# Editing a helical minibinder against an SH3 domain-containing protein from Erythrobacteraceae

The target is an SH3 domain-containing protein from Erythrobacteraceae, and the binder is a 66-residue minibinder.

Target sequence: MPSRLVLLPVLALAALSRPVAAQEEDPFARCAAMADDVQRLACFDATYARNRAEVAEAQERAAERAREEFGFRPSEDTSRAKEEAAVTATVAEVLTDSRRNNVIVLSNGQLWREINGSTMRNRVRDGWVATITRHWSGAYEMRFDGRSGYLRVSRVR

Starting binder sequence, the first baseline: SKLEEAKAKLAEIRRLLAEGKPENIVQILKDGIQVVKEGTPELIEEARQVLKANPLADPVIEILFG

Backbone model:
Amino acid sequence: MPSRLVLLPVLALAALSRPVAAQEEDPFARCAAMADDVQRLACFDATYARNRAEVAEAQERAAERAREEFGFRPSEDTSRAKEEAAVTATVAEVLTDSRRNNVIVLSNGQLWREINGSTMRNRVRDGWVATITRHWSGAYEMRFDGRSGYLRVSRVR
Amino acid sequence: SKLEEAKAKLAEIRRLLAEGKPENIVQILKDGIQVVKEGTPELIEEARQVLKANPLADPVIEILFG
Repeated sequence: MPSRLVLLPVLALAALSRPVAAQEEDPFARCAAMADDVQRLACFDATYARNRAEVAEAQERAAERAREEFGFRPSEDTSRAKEEAAVTATVAEVLTDSRRNNVIVLSNGQLWREINGSTMRNRVRDGWVATITRHWSGAYEMRFDGRSGYLRVSRVR
Repeated sequence: SKLEEAKAKLAEIRRLLAEGKPENIVQILKDGIQVVKEGTPELIEEARQVLKANPLADPVIEILFG
């Protein structure tokens, strides 16, 4: 009667337990092991400079990727990307489409259009500071500093 | 006239698309809004075809003709 229960131990696949911790190798550990003081100092200085540059570059790429992906459907690669909770930028320009919906050009280069569901009653002006958040329903809401309500928006570029 | 202005905006759209610069998208969109607002149906369809021919303008197509 038992027969069909978990006969495949998923554990065999879980044995793929990739060490998630590829142990964060301390990039300075090699330097610390050097007996010669002069060589050790040179190793630390070079390693620090390289590590700082690599971290800064990785941070720039992650920020760019997060900005590029905010408001769009996640790609399969987004599982590794840090997802932004919100985007804040100045309104560079406000346009109106033929259906009288707002099209918002942000100073960060993003282009958003208003869709149905906005609660804001005032006209949006350039120079306002906008914050866009993702609502739990999957919709995006753009709010402006010092103003009540929001635009419901969809990212176009 | 407004129609002549719309025709001039379509010509500008063609020029900006030929430059191929992503930063031109906002200006192309502004010109397209004016063409849709002030153009004849024939001019609007011409603009639509010009924009469709260039992938750079996909965001503009979505906004104008969505």

Every structure and every binding outcome described here comes from computational prediction; none was measured in a laboratory.

## Lys30→Tyr

The effect of Lys30→Tyr on target engagement is predicted to be a large reduction relative to the baseline, which stays as it was. Lys30 sits on the binder's second helix, where it packs against the target's Glu93 and Leu95 and forms a salt bridge with Glu93. The model cannot place the new Tyr30 reliably, so its contacts cannot be read. A likely reason for the loss is charge: tyrosine is aromatic and neutral, and cannot replace lysine's ionic partnership with Glu93.

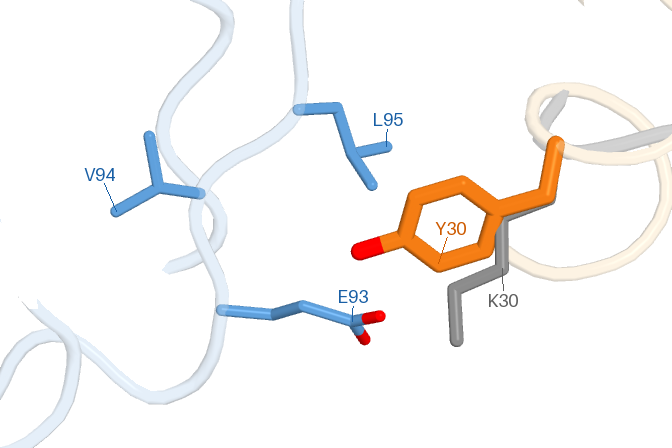
Close-up of Lys30→Tyr laid onto the baseline's pose, with the old side chain in gray, the new one in orange and the target's Glu93, Val94 and Leu95 in blue. Each close-up shows one of several predicted models, with close polar atoms joined by dashes; the text counts only contacts that most of the models share.

## Leu29→Lys

The binder is altered by Leu29→Lys, and its grip on the target is predicted to be greatly loosened. The edit is not kept. Leu29, also on helix 2, packs against the target's Leu95 in the baseline, one nonpolar side chain against another. Lys29 has no dependable modelled position. The probable problem is polarity: lysine brings a positive charge to a spot where the baseline offers a greasy surface to a greasy neighbor. Lysine suits position 30, beside an acidic residue, but that does not make it suitable one residue earlier.

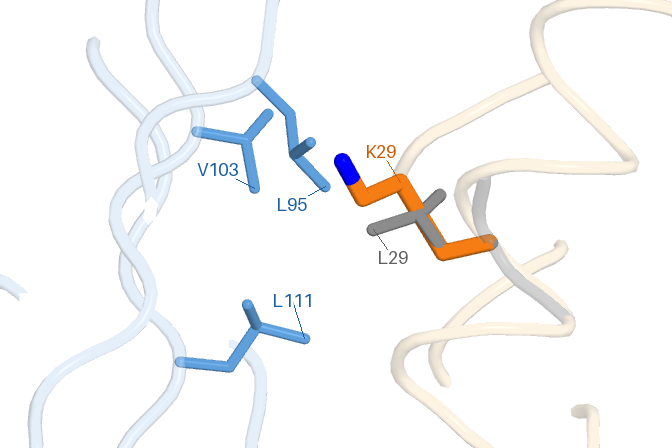
Close-up of Leu29→Lys laid onto the baseline's pose, with the target's Leu95, Val103 and Leu111.

## Pro22→Gln

For the binder in complex with the target, Pro22→Gln is predicted to be an affinity-neutral change, and the baseline is retained. Pro22 lies on helix 2 at the margin of the interface, making only slight contact with the target's Arg157. Gln22 touches the same arginine just as lightly. With so little contact before or after, the edit probably has little to disturb, even though it exchanges a compact nonpolar ring for a longer polar side chain.

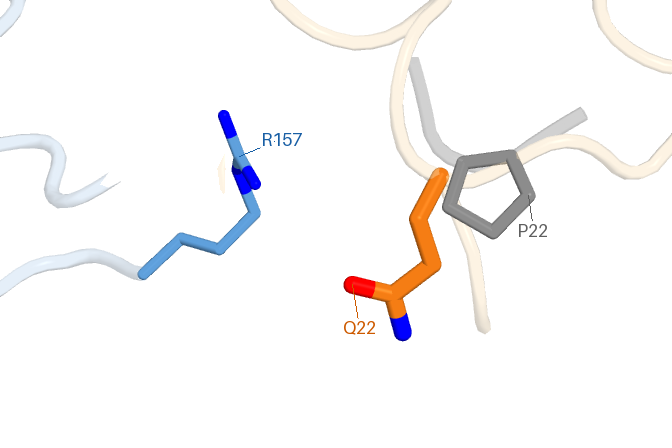
Close-up of Pro22→Gln beside the target's Arg157.

## Lys30→Ala

Lys30→Ala seems, in the predictions, to hurt binding badly, and the mutant is set aside. This edit trims the side chain at position 30 almost to nothing. The baseline's Lys30 has its salt bridge with the target's Glu93 and packs on both Glu93 and Leu95; Ala30 keeps only a faint contact with Leu95. Alanine has neither the charge to pair with Glu93 nor the length to cover much of the surface, and the loss of both plausibly accounts for the result.

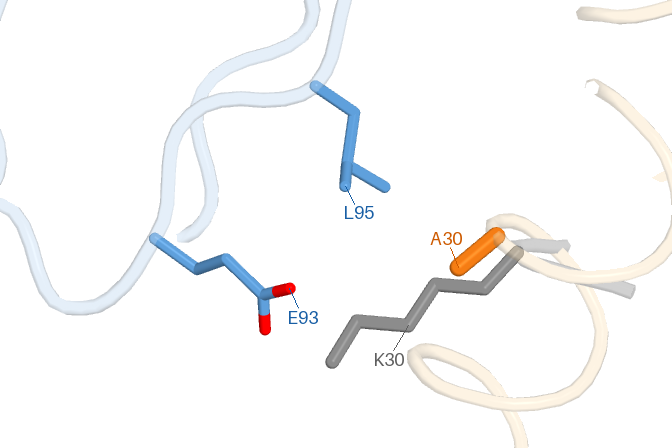
Close-up of Lys30→Ala near the target's Glu93 and Leu95.

## Pro59→Tyr

Relative to the baseline, Pro59→Tyr probably binds much worse, according to the model. The proline remains. Pro59 is on helix 4, where it packs against the target's Arg157. Tyr59 is not positioned with confidence, so no replacement contact can be credited to it. Tyrosine is much larger than proline, and its bulk may be hard to accommodate here, though the uncertain pose leaves that explanation open.

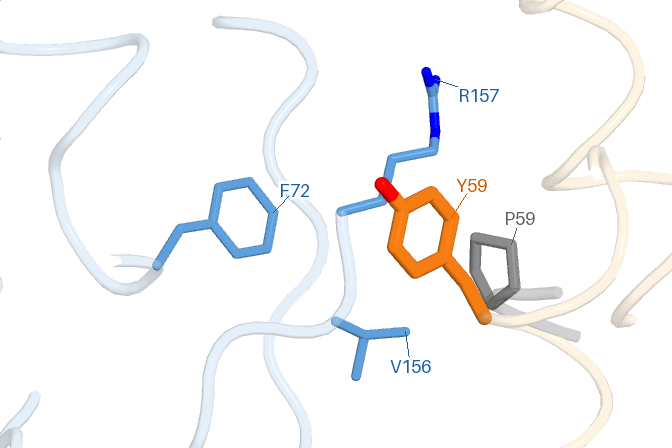
Close-up of Pro59→Tyr with the target's Phe72, Val156 and Arg157.

## Lys30→Ile

Carrying Lys30→Ile, the binder is predicted to bind far worse than the baseline, which therefore does not change. Isoleucine could in principle suit the target's nonpolar Leu95, but it offers nothing ionic to Glu93, which Lys30 engages through a salt bridge. The model gives Ile30 no trustworthy placement. The missing positive charge is again the simplest explanation, and it applies equally to the tyrosine and alanine mutants at this position.

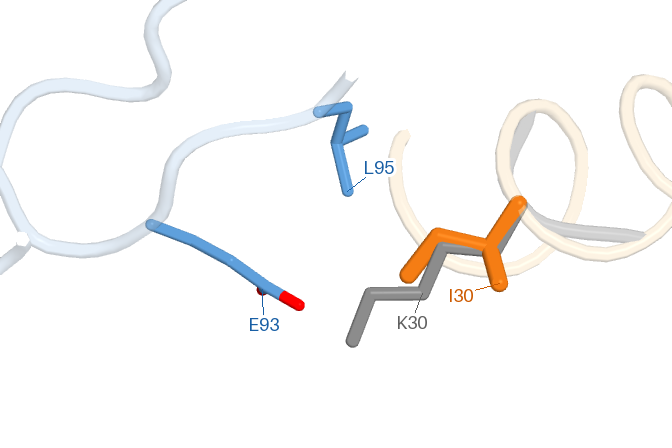
Close-up of Lys30→Ile laid onto the baseline's pose, with the target's Glu93 and Leu95.

## Glu62→Ile

The effect of Glu62→Ile on target engagement is predicted to be an improvement relative to the baseline, and the edit is carried forward. Glu62, on helix 4, packs on the target's Arg113 and forms a salt bridge with it. Ile62 gives up that ionic contact but still packs on Arg113, and it adds packing on Val156. Elsewhere, the backbone of the binder's Pro22 gains a hydrogen bond to the target's Arg157. The gain may come from nonpolar contact with Val156 outweighing the lost charge pair. From here on, the baseline contains Ile62.

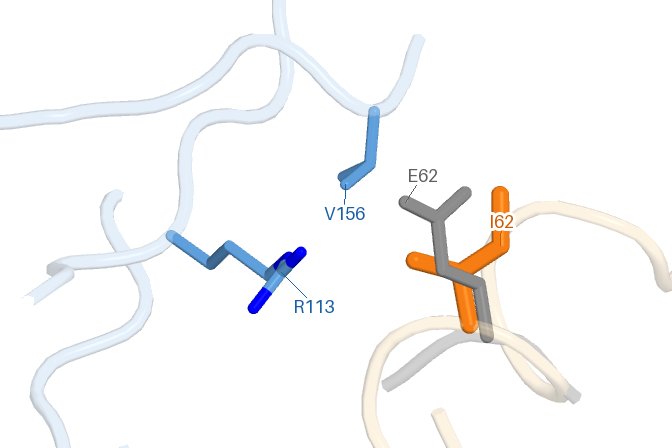
Close-up of Glu62→Ile with the target's Arg113 and Val156.

## Pro59→Asp

The binder is altered by Pro59→Asp, and its grip on the target is predicted to be greatly loosened; Pro59 is kept. In the current baseline this proline packs on the target's Val156 and Arg157. Asp59 still packs on Val156 and gains a salt bridge with Arg157, a sensible pairing of opposite charges. However, the hydrogen bond from Pro22's backbone to Arg157 disappears. That loss may contribute, but the contacts alone do not fully explain so large a decline.

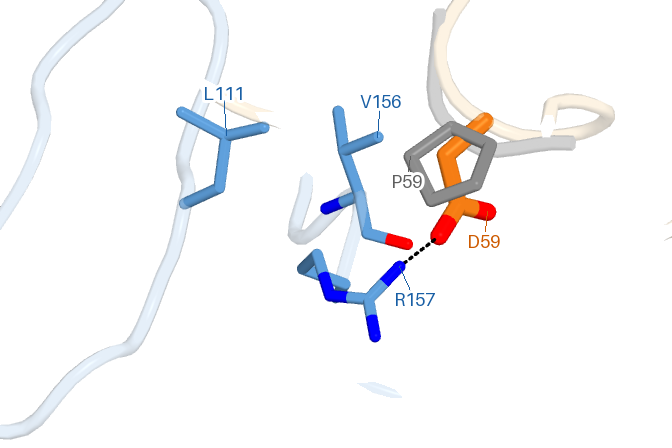
Close-up of Pro59→Asp with the target's Leu111, Val156 and Arg157.

## Leu64→Phe

For the binder in complex with the target, Leu64→Phe is predicted to be a strongly affinity-reducing change, and the baseline stands. Leu64 lies near the end of helix 4 and only grazes the target's Ser98 and Arg99. Phe64 has no confidently modelled position. Since the original residue contributes so little direct contact, the contacts do not explain the size of the drop. Phenylalanine is bulkier than leucine, which may matter, but nothing here shows how.

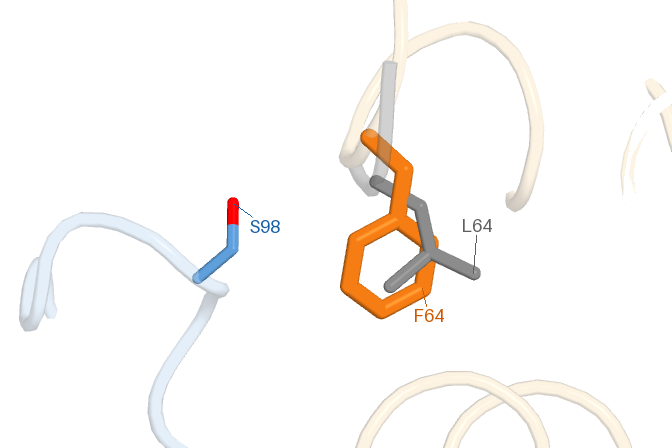
Close-up of Leu64→Phe near the target's Ser98.

## Lys30→Leu

Lys30→Leu seems, in the predictions, to hurt binding severely, and Lys30 is retained. In the present baseline, Lys30 still forms its salt bridge with the target's Glu93 and packs on Leu95. Leucine is a flexible nonpolar side chain that might be expected to favor Leu95, yet Leu30 receives no reliable pose. The likely reason is the same as for the other substitutions here: a neutral side chain leaves Glu93 without its ionic partner.

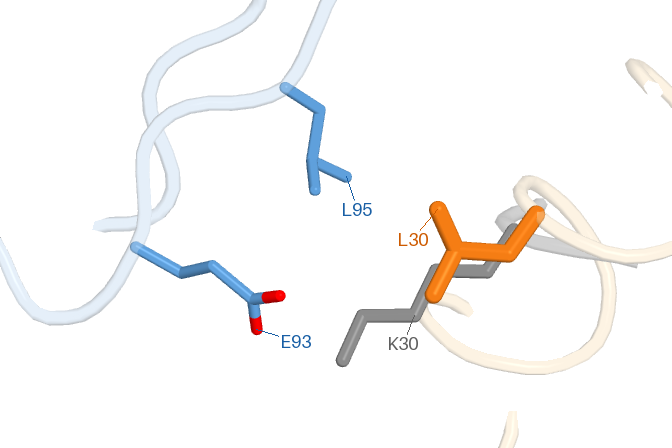
Close-up of Lys30→Leu with the target's Glu93 and Leu95.

## Phe65→Tyr

Relative to the baseline, Phe65→Tyr probably binds about the same, by the model's estimate, and it is not adopted. Phe65 sits next to the binder's final residue and has no lasting contact with the target; neither does Tyr65. The binder's Ile33 does gain packing on the target's Leu95, but this brings no clear predicted benefit. The edit keeps the aromatic ring and adds a hydroxyl group, a modest change at a place that does not engage the target directly.

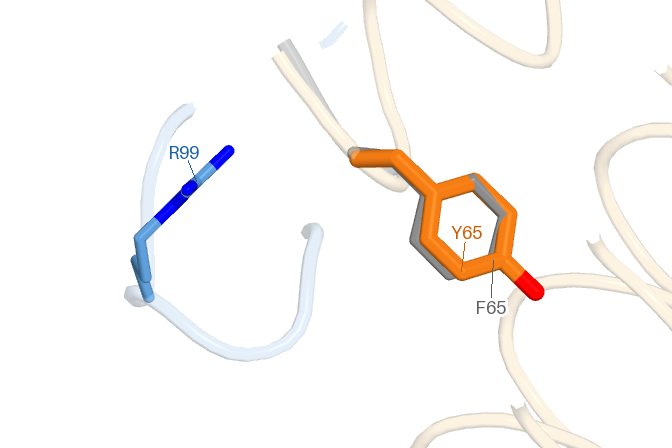
Close-up of Phe65→Tyr with the target's Arg99.

## Lys30→Met

Carrying Lys30→Met, the binder is predicted to bind far worse than the baseline, so the lysine stays. Methionine is a useful comparison because it is long and flexible, like lysine, but uncharged. The baseline's salt bridge with the target's Glu93 has no equivalent in this mutant, and Met30 is not placed with confidence. The result suggests that length without charge is not enough at position 30.

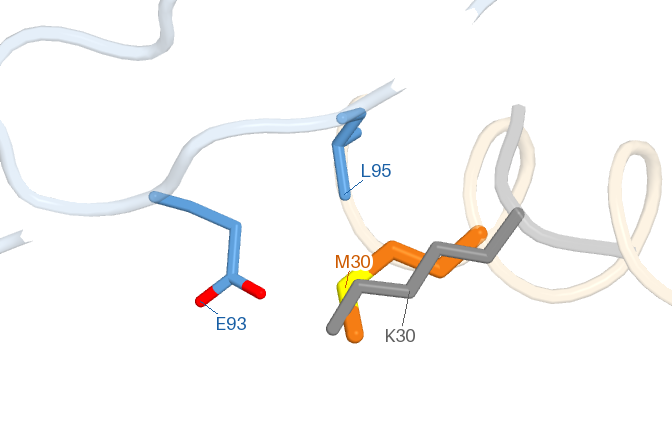
Close-up of Lys30→Met with the target's Glu93 and Leu95.

## Ile33→Arg

The effect of Ile33→Arg on target engagement is predicted to be a large reduction relative to the baseline, which is unchanged. Ile33, on helix 2, lightly touches the target's Leu95, Thr96 and Asp97. Arg33 forms hydrogen bonds with both the backbone and the side chain of Thr96. Meanwhile, Pro22's backbone loses its hydrogen bond to the target's Arg157, and the binder's Ile63 swaps packing on Leu111 for packing on Asp97. The new polar contacts probably do not repay the disruption elsewhere.

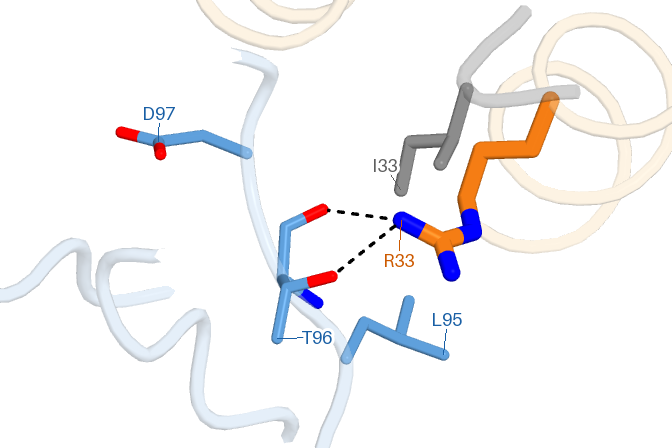
Close-up of Ile33→Arg with the target's Leu95, Thr96 and Asp97.

## Leu29→Tyr

The binder is altered by Leu29→Tyr, and its grip on the target is predicted to be greatly loosened. Leu29 remains in the baseline, where it packs on the target's Leu95. Tyr29 has no dependable modelled pose. Tyrosine is larger than leucine and carries a polar hydroxyl, so size, polarity or both may be unwelcome; this mutant cannot separate them.

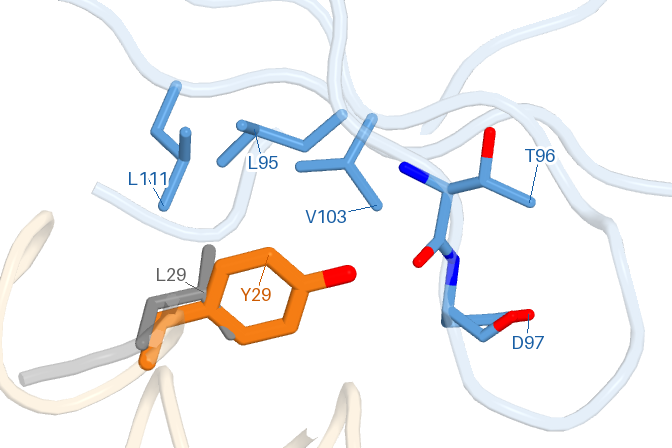
Close-up of Leu29→Tyr with the target's Leu95, Thr96, Asp97, Val103 and Leu111.

## Ile25→Trp

For the binder in complex with the target, Ile25→Trp is predicted to be a strongly affinity-reducing change, and Ile25 is kept. This helix 2 residue packs on the target's Arg157. Trp25 holds that contact and adds packing on Leu111. In exchange, Ile63 no longer packs on Leu111, and Pro22's backbone loses its hydrogen bond to Arg157. Tryptophan's bulk may gain its own contact at the expense of its neighbors'.

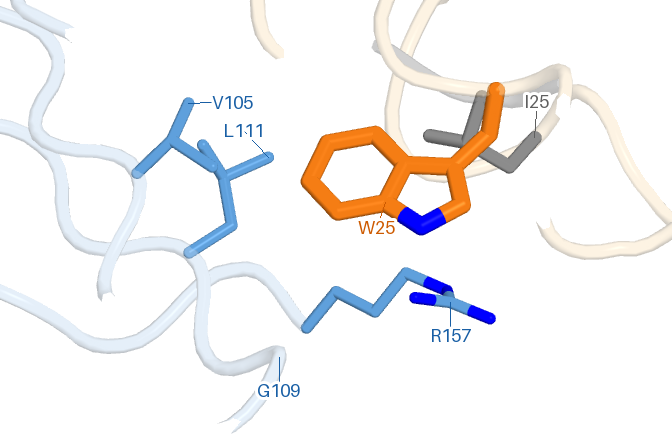
Close-up of Ile25→Trp with the target's Val105, Gly109, Leu111 and Arg157.

## Leu29→Val

Leu29→Val seems, in the predictions, to help binding, and the edit joins Ile62 in the baseline. Leu29 packs on the target's Leu95, and Val29 does the same, so the listed contacts do not reveal the source of the gain. One possibility is that valine, smaller but still nonpolar, fits this spot more easily. That would agree with the poor predictions for the larger lysine and tyrosine at the same position.

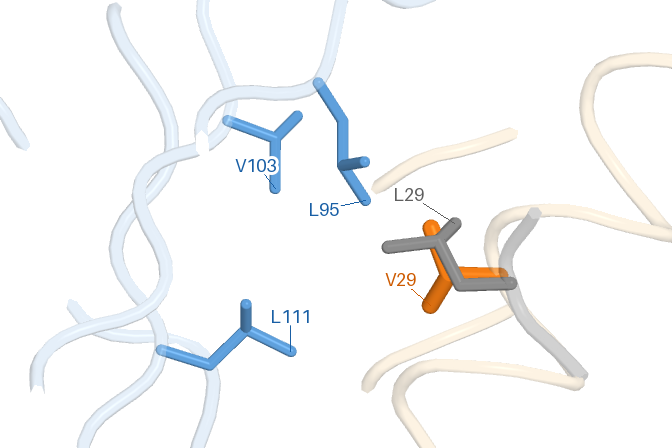
Close-up of Leu29→Val with the target's Leu95, Val103 and Leu111.

## Pro59→Asp, on the baseline with Ile62 and Val29

Relative to the baseline, Pro59→Asp probably binds much worse, according to the model, and the proline stays. As in the earlier test of this edit, Asp59 packs on the target's Val156 and forms a salt bridge with Arg157, while Pro22's backbone hydrogen bond to Arg157 is lost. Here Val29 also stops packing on Leu95 and Ile62 stops packing on Val156, although Ile33 gains contact with Leu95. The local charge pair probably cannot make up for the contacts lost around it.

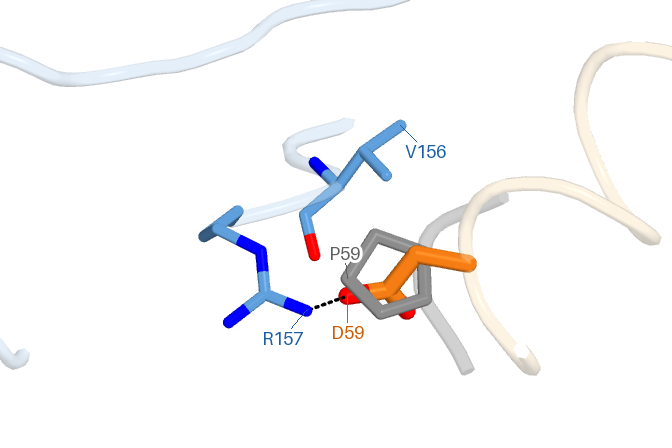
Close-up of Pro59→Asp with the target's Val156 and Arg157.

## Pro22→Gln, on the baseline with Ile62 and Val29

Carrying Pro22→Gln, the binder is predicted to bind much like the baseline, and the edit is not adopted. In this baseline, Pro22 offers a backbone hydrogen bond to the target's Arg157. Gln22 preserves it and adds a second hydrogen bond from its side chain. The extra bond brings no clear predicted gain, perhaps because the backbone already makes the main contact at this position.

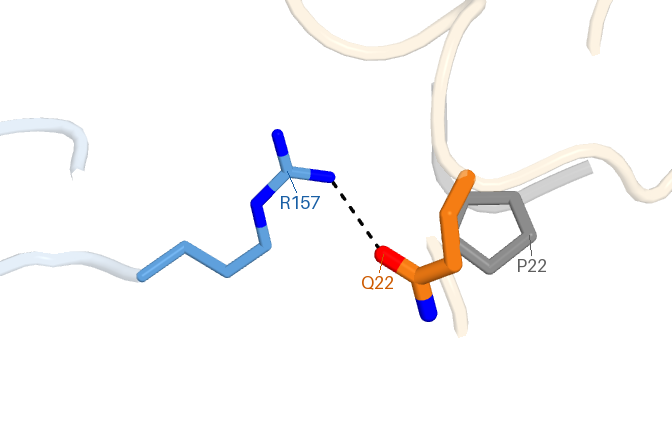
Close-up of Pro22→Gln with the target's Arg157.

## The resulting design

The best design carries two edits, Glu62→Ile and Leu29→Val, and is predicted to bind far better than the starting binder.

Final binder sequence: SKLEEAKAKLAEIRRLLAEGKPENIVQIVKDGIQVVKEGTPELIEEARQVLKANPLADPVIIILFG

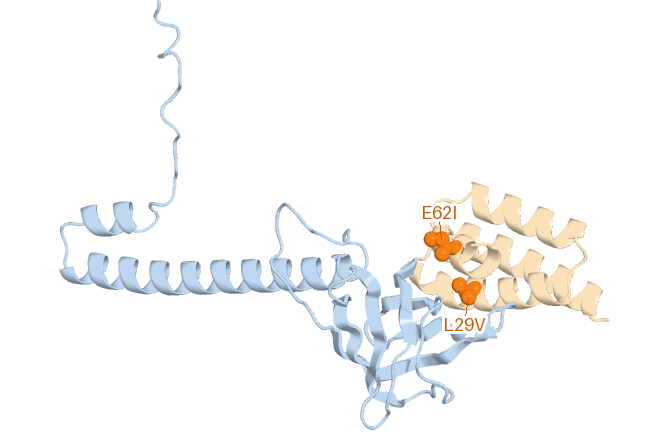
The whole final complex, with the target in pale blue, the binder in pale orange and the side chains that differ from the start shown as orange spheres.

## What this target wants from a binder

The predictions favor a binder that sets two helices against a largely nonpolar surface while respecting a few charged points. On helix 2, position 30 calls for lysine, which pairs with the target's Glu93 and packs on Leu95. All five neutral replacements tried there are predicted to be much worse, whether small, aliphatic or aromatic. Arginine, the other obvious positively charged choice, remains untested.

Position 29, facing Leu95, favors a compact nonpolar side chain: valine is preferred to leucine, while lysine and tyrosine fare badly. Isoleucine is the better choice at positions 25 and 33, where tryptophan and arginine respectively are strongly disfavored. Position 22 tolerates either proline or glutamine, and its backbone can reach Arg157.

On helix 4, position 62 favors isoleucine over glutamate, with packing on Arg113 and Val156. Position 59 favors proline over both tyrosine and aspartate. Ile63 packs on Val103, Leu111, Arg113 and Val156, and helix 2's Val26 packs on Val105; both look important in the model, but neither was varied. Leucine is preferred to phenylalanine at position 64, for reasons the contacts leave unclear, while position 65 accepts either phenylalanine or tyrosine.

The broader lesson is to judge a new contact by what it costs. Asp59 gains a salt bridge and Arg33 gains hydrogen bonds, yet both mutants are predicted to be much weaker. The predictions favor keeping the charge pair at Glu93, filling the nonpolar surface with side chains of modest size, and avoiding bulky or polar replacements that come with losses elsewhere in the interface.